# Designing a minibinder against a bacterial pyridoxamine 5'-phosphate oxidase domain protein

The target is a bacterial protein with a putative pyridoxamine 5'-phosphate oxidase domain. The site spans helices, strands and loops, mixing hydrophobic patches with charged side chains. All structures and outcomes here are computed, not measured.

The target sequence: MAKKLTKDIIDLIHDPATTTVLATLDGNGFPEAVVTDTIRVDEHGNLLYLELLESSGTNRNLVRSIWFNGRVAVAVGGKAGERWQIKGRPVKTHITGDLFLQHYQEVREQRGDVELAAVWVIEPDEVADERFETRKSEEERAHPSFRHLDRLARTA

The starting binder, 90 residues long: GLSRIQVKIAIKRLKRLIAIVSGKDGDDSEDDVDAFYEFDAYRDDFEDLIDDVEDEELREELEELKKEFEELPDEKGDEFREAYERRYRR

Modelled complex:
């Protein structure tokens, strides 16, 4: 099921200070993770990943994911401690056409002698707030008995 | 319209994949399977490109690549499909 990304997450992904990691599965089912600065969100709310290397393991893993309806994950780490995990499915790849040309020109302008190999469209289907304070608060609300004993003792 | 450079880049990519699939390199069979499915993942763009490109010489080159790929799937496609599925079956 597609999941809509909020404006705050979209703005975070487009912030140049944000770190993003794309995680994919290789042919043996082992995870591979790469730090990338080519993730963005399109006008339809899908993630775009710009692959810059034809022979990358990530590109092969994405091809495999399309064929087997596999899932990928994007971890997003913001400068103010924001932490998000976005899971999704690669649904399309482009090596020509208007979307490809747009980003080809962008890559050439920003990076010089770098070729765009493919534009991957990834449909998000799960979004999780992974900031520790958020997760801890949710855990304590859902499972009050998990609170530290010294905190429970003080409130008694 | 697509630029001539964009079309030539696509042709270069597709030719490289077909060379791998047809064994021109003589290399690893796992590369053959991955290259086959990579070419297939680009199929929609490839077919749109044939419909849209105005340069007759480039269109003919694309049509020959499409024919070459389609002639692969009868025998190699089944072998590749089974190999790919064995790797991912659980």
């Amino acid at each position: 099921m597609a999941k809509k990304l909020t404006k705050d997450i979209i703005d975070l992904i487009h912030d140049p200070a944000t770190t993003t990691v794309l995680a994919t599965l290789d042919g043996n089912g082992f995870p591979e993770a790469v730090v990338t600065d080519t993730i963005r969100v399109d006008e339809h709310g899908n993630l775009l990943y710009l692959e810059l290397l034809e022979s990358s393991g990530t590109n092969r893993n994405l091809v495999r994911s399309i064929w087997f309806n596999g899932r990928v994950a994007v971890a997003v780490g913001g400068k103010a401690g924001e932490r998000w995990q976005i899971k999704g499915r690669p649904v399309k790849t482009h090596i020509t056409g208007d979307l490809f040309l747009q980003h080809y020109q962008e890559v050439r302008e920003q990076r010089g002698d770098v070729e765009l190999a493919a534009v991957w469209v990834i449909e998000p289907d799960e979004v999780a707030d992974e900031r520790f304070e958020t997760r801890k608060s949710e855990e304590e609300r859902a499972h009050p008995s998990f609170r530290h004993l010294d905190r429970l003792a003080r409130t008694a | 319209g697509l630029s001539r450079i964009q079309v030539k880049i696509a042709i270069k990519r597709l030719k490289r994949l077909i060379a791998i699939v047809s064994g021109k390199d003589g290399d690893d069979s796992e590369d053959d399977v991955d290259a086959f499915y990579e070419f297939d993942a680009y199929r929609d763009d490839f077919e749109d490109l044939i419909d849209d490109v105005e340069d007759e010489e480039l269109r003919e080159e694309l049509e020959e690549l499409k024919k070459e790929f389609e002639e692969l799937p009868d025998e190699k496609g089944d072998e590749f499909r089974e190999a790919y599925e064995r790797r991912y079956r659980r």

Substitutions are always in the binder. Each candidate is compared with the parent sequence, the best design so far.

## The target's strand edge and acidic loops

How does combining Lys12→Arg in helix 1 with Asp40→Glu and Asp45→Gln in helix 2 change predicted affinity? It probably raises it, and this candidate becomes the parent sequence.

Lys12 had no steady partner, whereas arginine forms salt bridges with the target's Glu54 and Glu115. Glu40 lies against the target's Trp67, as aspartate did. The longer Gln45 keeps hydrogen bonds to the target backbone at Ile95 and Thr96 and adds one at Thr93, plausibly because its amide can donate as well as accept. Helix 1 also gains packing on the target's Phe100 and Tyr104, though a salt bridge to its Lys92 is lost. The substitutions share the credit.

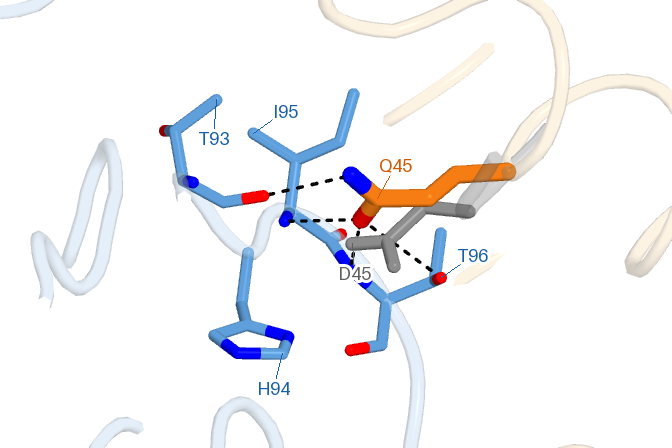
Asp45→Gln beside the target's Thr93, His94, Ile95 and Thr96, with the old side chain gray, the new one orange and target residues blue. Here and below, any dashes link polar atoms that lie close in one sampled model; the text goes by what most predictions agree on, which may be fewer bonds.

Which direction does modelled binding move with Glu30→Lys and Leu49→Val, both in helix 2? Downward, so the parent sequence stays.

Neither side chain at position 30 holds a target contact. Valine still meets the target's Thr96, but it is shorter than leucine and less suited to a helix, which may matter. The binder's Arg12 also loses its bridge to the target's Glu115.

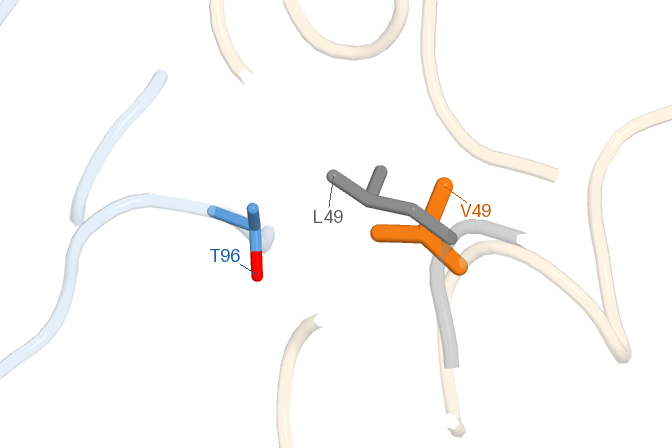
Leu49→Val beside the target's Thr96.

Would Arg13→Tyr in helix 1, with Glu40→Arg in helix 2, be expected to raise or lower binding? Lower it, most likely by a lot.

No reliable bound arrangement emerges, so only the old contacts can guide us. Arg13 pairs with the target's Glu54, rests on its Ile95 and hydrogen-bonds to its Ala117 backbone. Tyrosine cannot supply that charge, although the charge reversal beside the target's Trp67 may also contribute.

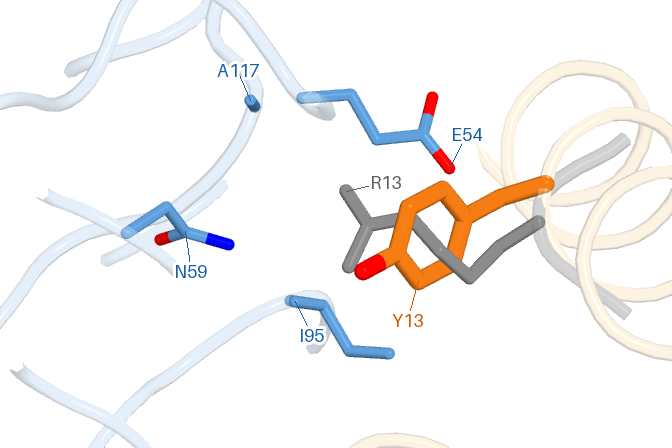
Arg13→Tyr laid onto the parent's pose, near the target's Glu54, Asn59, Ile95 and Ala117.

How does predicted affinity respond to Ser3→Ile in the opening loop, Arg13→Asn and, in helix 2, Tyr37→Leu? It probably falls steeply.

Again the binder's placement is uncertain. Ser3 only grazes the target's Leu101, while Tyr37 covers its Trp67 and Phe68. Asparagine lacks arginine's reach and charge, making position 13 a recurring suspect.

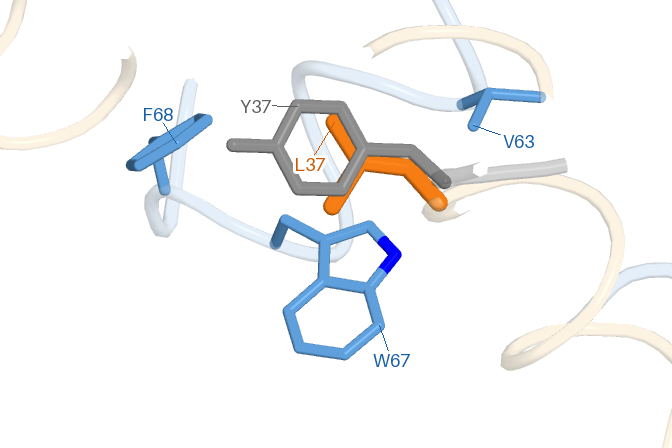
Tyr37→Leu near the target's Val63, Trp67 and Phe68.

## The target's helical face and its surroundings

Which way does computed binding go with Glu38→Phe and Ala41→Leu in helix 2? Sharply downward.

Phe38 keeps glutamate's contact with the target's Val63. Ala41 hardly reached the target's Thr93, whereas leucine packs against Val63, Ile66 and Thr93. The binder's Arg13 gains a backbone hydrogen bond, but its Arg12 loses the bridge to the target's Glu54. These contacts do not explain so large a drop, though two enlarged neighbours may crowd each other.

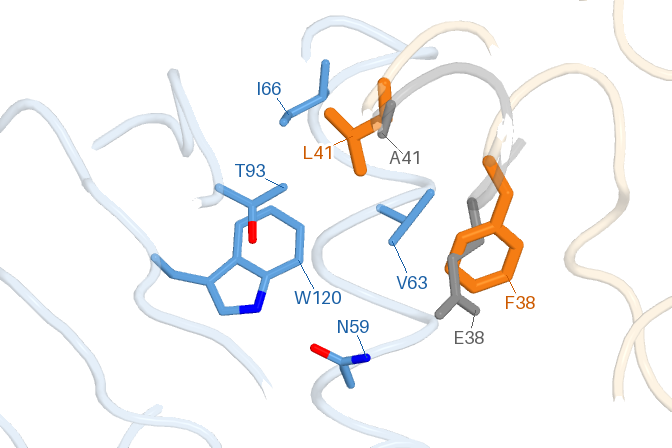
Ala41→Leu and Glu38→Phe near the target's Asn59, Val63, Ile66, Thr93 and Trp120.

Should we expect Arg13→Gly and Arg16→Thr in helix 1, plus Glu38→His, to raise or lower binding? Lower it, most likely severely.

The complex cannot be modelled with confidence. Both arginines form salt bridges with the target's Glu54, which neither replacement can do, and glycine tends to loosen helices. The side chain facing the target's Val63 changes too, so the cause is not isolated.

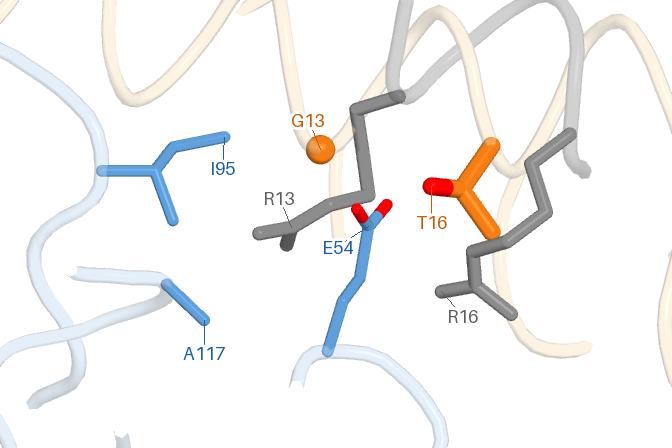
Arg13→Gly and Arg16→Thr laid onto the parent's pose, near the target's Glu54, Ile95 and Ala117.

What does Tyr37→Arg, with Tyr88→Phe in helix 4, do to predicted affinity? It probably lowers it greatly.

Arg37 retains tyrosine's contacts with the target's Trp67 and Phe68 but brings positive charge close to its Arg64, a likely repulsion. Phe88 settles on the target's Trp67 and, lacking a hydroxyl, gives up a hydrogen bond to its Gly27 backbone. Either change could be costly.

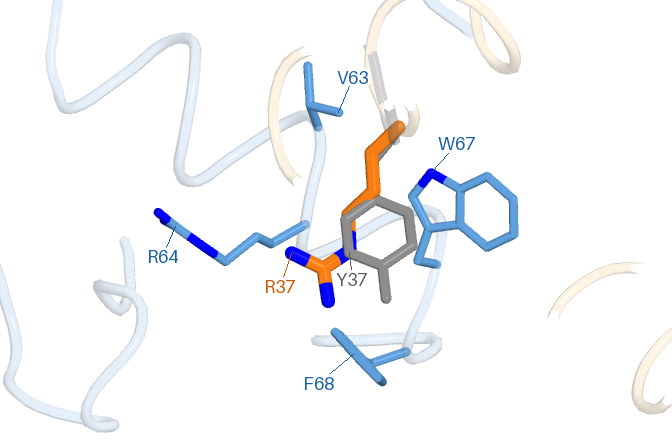
Tyr37→Arg near the target's Val63, Arg64, Trp67 and Phe68.

Where does modelled binding move with Arg16→Lys, Gln45→Arg and, in helix 4, Arg81→Glu? Far downward, with no dependable pose.

Arg81 has no lasting target contact, and lysine preserves the charge that pairs position 16 with the target's Glu54. Suspicion therefore leans toward position 45, where a bulky arginine may not reproduce glutamine's hydrogen bonds along the target's Thr93, Ile95 and Thr96.

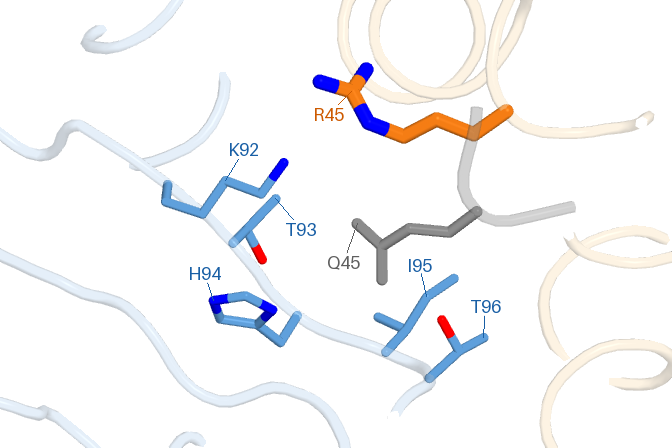
Gln45→Arg laid onto the parent's pose, beside target residues Lys92 through Thr96.

Would Asp34→Leu and Tyr42→Asp, both in helix 2, be expected to strengthen or weaken binding? Weaken it, most likely substantially.

The bound geometry is again unresolved. Leucine cannot keep Asp34's salt bridge with the target's Arg64. Aspartate puts a charge where Tyr42 covered the target's Thr93 and Ile95, and shielding a charge from water is usually expensive.

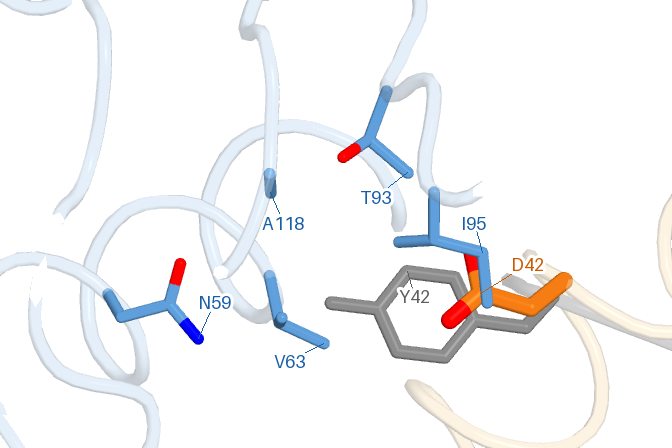
Tyr42→Asp near the target's Asn59, Val63, Thr93, Ile95 and Ala118.

How do Tyr37→Leu and Tyr42→Leu together change predicted affinity? They probably raise it, and both pass into the new parent sequence.

Leu37 keeps the packing on the target's Trp67 and Phe68 and the backbone hydrogen bond to Trp67. Leu42 leaves the target's Thr93 but holds its Ile95. Both patches seem content with a smaller hydrophobic side chain. The binder's Asp31 gains a bridge to the target's Arg60, while its Arg16 loses one to Glu54. Leu37's presence here suggests it was not the main trouble alongside Arg13→Asn.

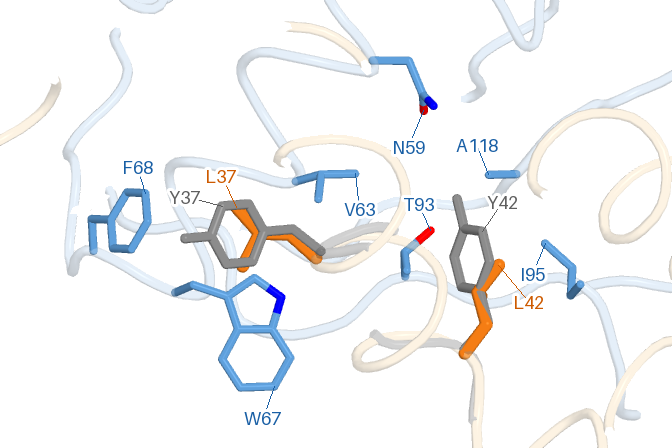
Tyr37→Leu and Tyr42→Leu among the target's Val63, Trp67, Phe68, Thr93 and Ile95.

## The rim and centre of the interface

Which direction does computed binding take with Asp31→Leu in helix 2 and Tyr84→Glu and Arg87→Ile in helix 4? Neither; it stays about flat, and the parent sequence stands.

Position 31 trades its salt bridge with the target's Arg60 for packing on the same residue. Glu84 loses tyrosine's contact with the target's Phe68, and position 87 exchanges a hydrogen bond to the target's Asn28 for contact with its Trp67. These changes either cancel or matter little.

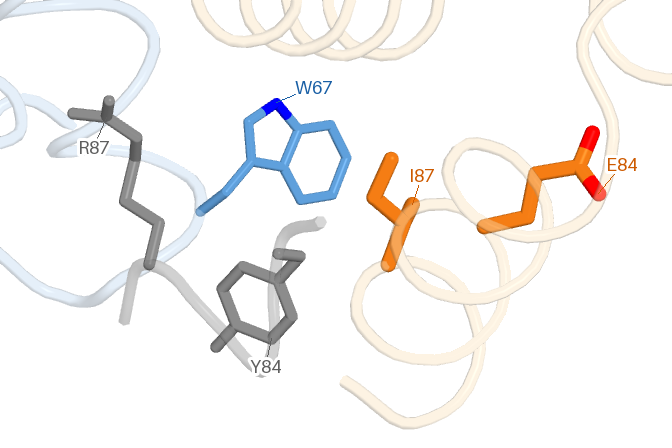
Arg87→Ile and Tyr84→Glu near the target's Trp67, with the old binder laid onto the new pose.

Are Gln6→Leu in helix 1 and Phe46→Leu in helix 2 expected to raise or lower binding? Neither; it likely stays much the same, so they are not kept.

Position 6 swaps a hydrogen bond to the target's Gly97 backbone for hydrophobic contact with its Phe100 and Leu101. Leu46 only brushes the target's Ile95, which phenylalanine packed against. A gain may be offsetting a loss.

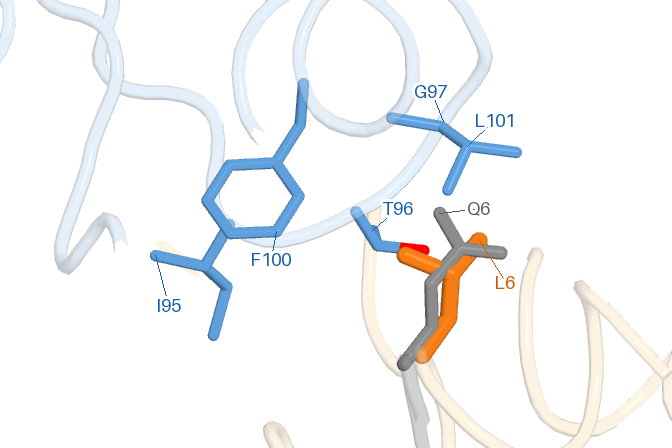
Gln6→Leu near the target's Ile95, Thr96, Gly97, Phe100 and Leu101.

How does Glu38→Val with Arg87→Asn alter predicted affinity? It probably lowers it drastically, leaving no trustworthy pose.

In the parent sequence, Glu38 rests on the target's Val63 and Arg87 hydrogen-bonds to its Asn28. Since Arg87 has already been replaced without evident cost, position 38 is the likelier cause. Phenylalanine, histidine and valine there all accompany large predicted losses, though never alone, and the contacts do not show why.

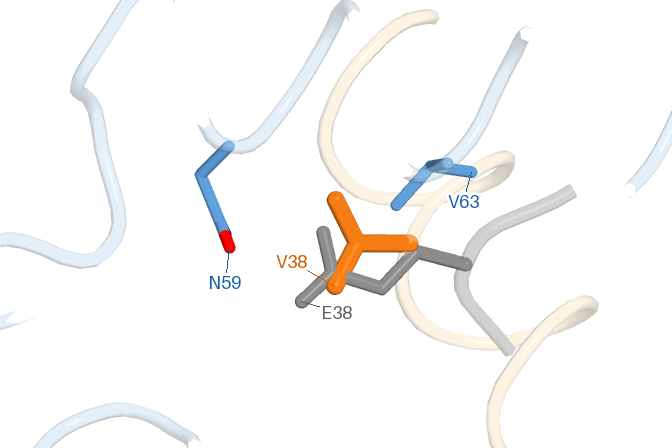
Glu38→Val near the target's Asn59 and Val63.

Which way does modelled binding move with Ile9→Leu in helix 1 and Ala41→Leu? Upward, making this candidate the parent sequence.

Leu9 keeps isoleucine's contacts with the target's Phe100 and Tyr104 and also reaches its Glu115. Ala41 touched only the target's Trp67, whereas leucine appears to fill a largely hydrophobic pocket formed by Val63, Ile66, Thr93 and Trp120. The binder's Arg16 regains its bridge to the target's Glu54 as Arg13 loses its own. Leu41's earlier poor showing may therefore reflect Phe38, or the tyrosines then at positions 37 and 42.

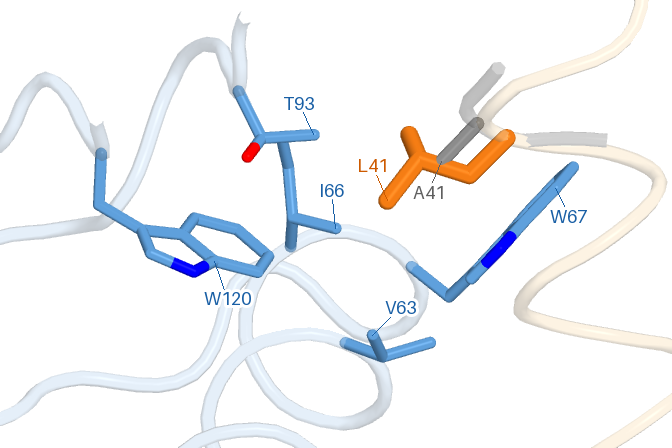
Ala41→Leu among the target's Val63, Ile66, Trp67, Thr93 and Trp120.

## The binder's outer surface

Would Lys8→Arg in helix 1 and Arg43→Lys in helix 2 be expected to raise or lower binding? Neither, most likely, and the parent sequence remains.

Both substitutions preserve charge, and neither position engages the target steadily before or after.

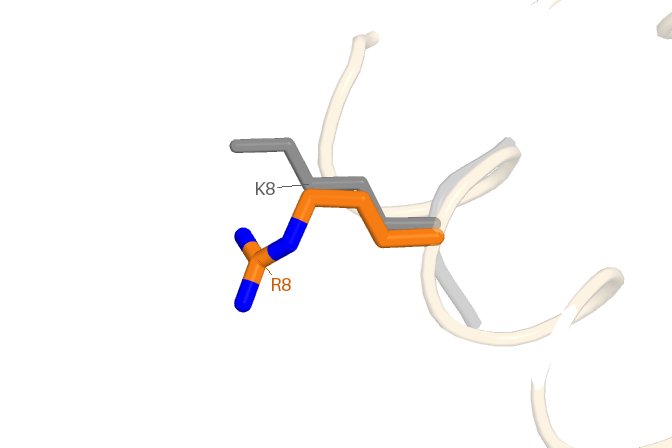
Lys8→Arg, with no target residue close enough to draw.

How does Lys8→Arg paired with Arg87→Glu change predicted affinity? It probably leaves it about unchanged, so neither is carried forward.

In this parent sequence position 87 has no steady target contact, and reversing its charge creates none. Position 8 also stays clear. The binder's Leu2 picks up contact with the target's Leu101, without evident benefit.

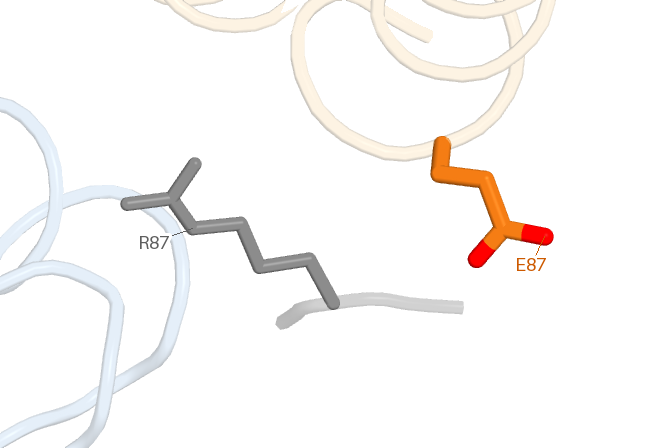
Arg87→Glu with the old binder laid onto the new pose, and no target residue close enough to draw.

## The whole interface

The best design carries Ile9→Leu, Lys12→Arg, Tyr37→Leu, Asp40→Glu, Ala41→Leu, Tyr42→Leu and Asp45→Gln. It is predicted to bind far better than the start, with a confidently modelled interface.

Its sequence: GLSRIQVKLAIRRLKRLIAIVSGKDGDDSEDDVDAFLEFELLRDQFEDLIDDVEDEELREELEELKKEFEELPDEKGDEFREAYERRYRR

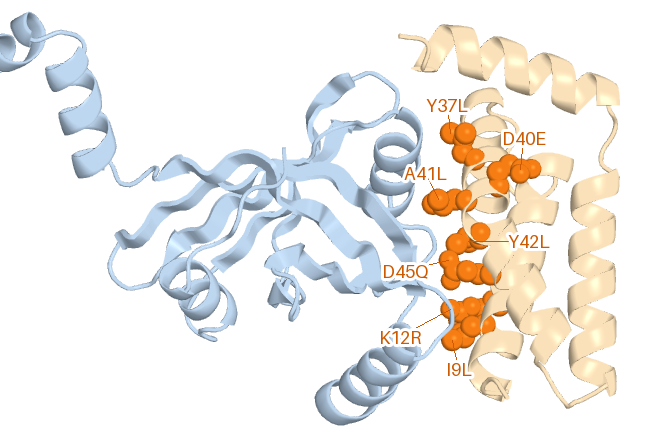
The final complex, with the target pale blue, the binder pale orange and side chains that differ from the start as orange spheres.

What does this target want? Because substitutions came in groups, each preference is an inference. The predictions favor arginines at binder positions 12, 13 and 16 around the target's Glu54, with Arg13 also reaching the Ala117 backbone. They favor glutamine at 45 to hydrogen-bond along the target's strand edge, and aspartate at 34 opposite its Arg64.

Leucine suits the hydrophobic patches: binder position 9 on the target's Phe100 and Tyr104, 37 on Trp67, 41 in the pocket by Ile66 and Trp120, and 42 on Ile95. Binder positions 8, 43 and 87 appear tolerant.

The predictions argue against replacing the binder's Arg13 or Glu38, shortening its Leu49, or placing arginine at 37 or 45 or aspartate at 42.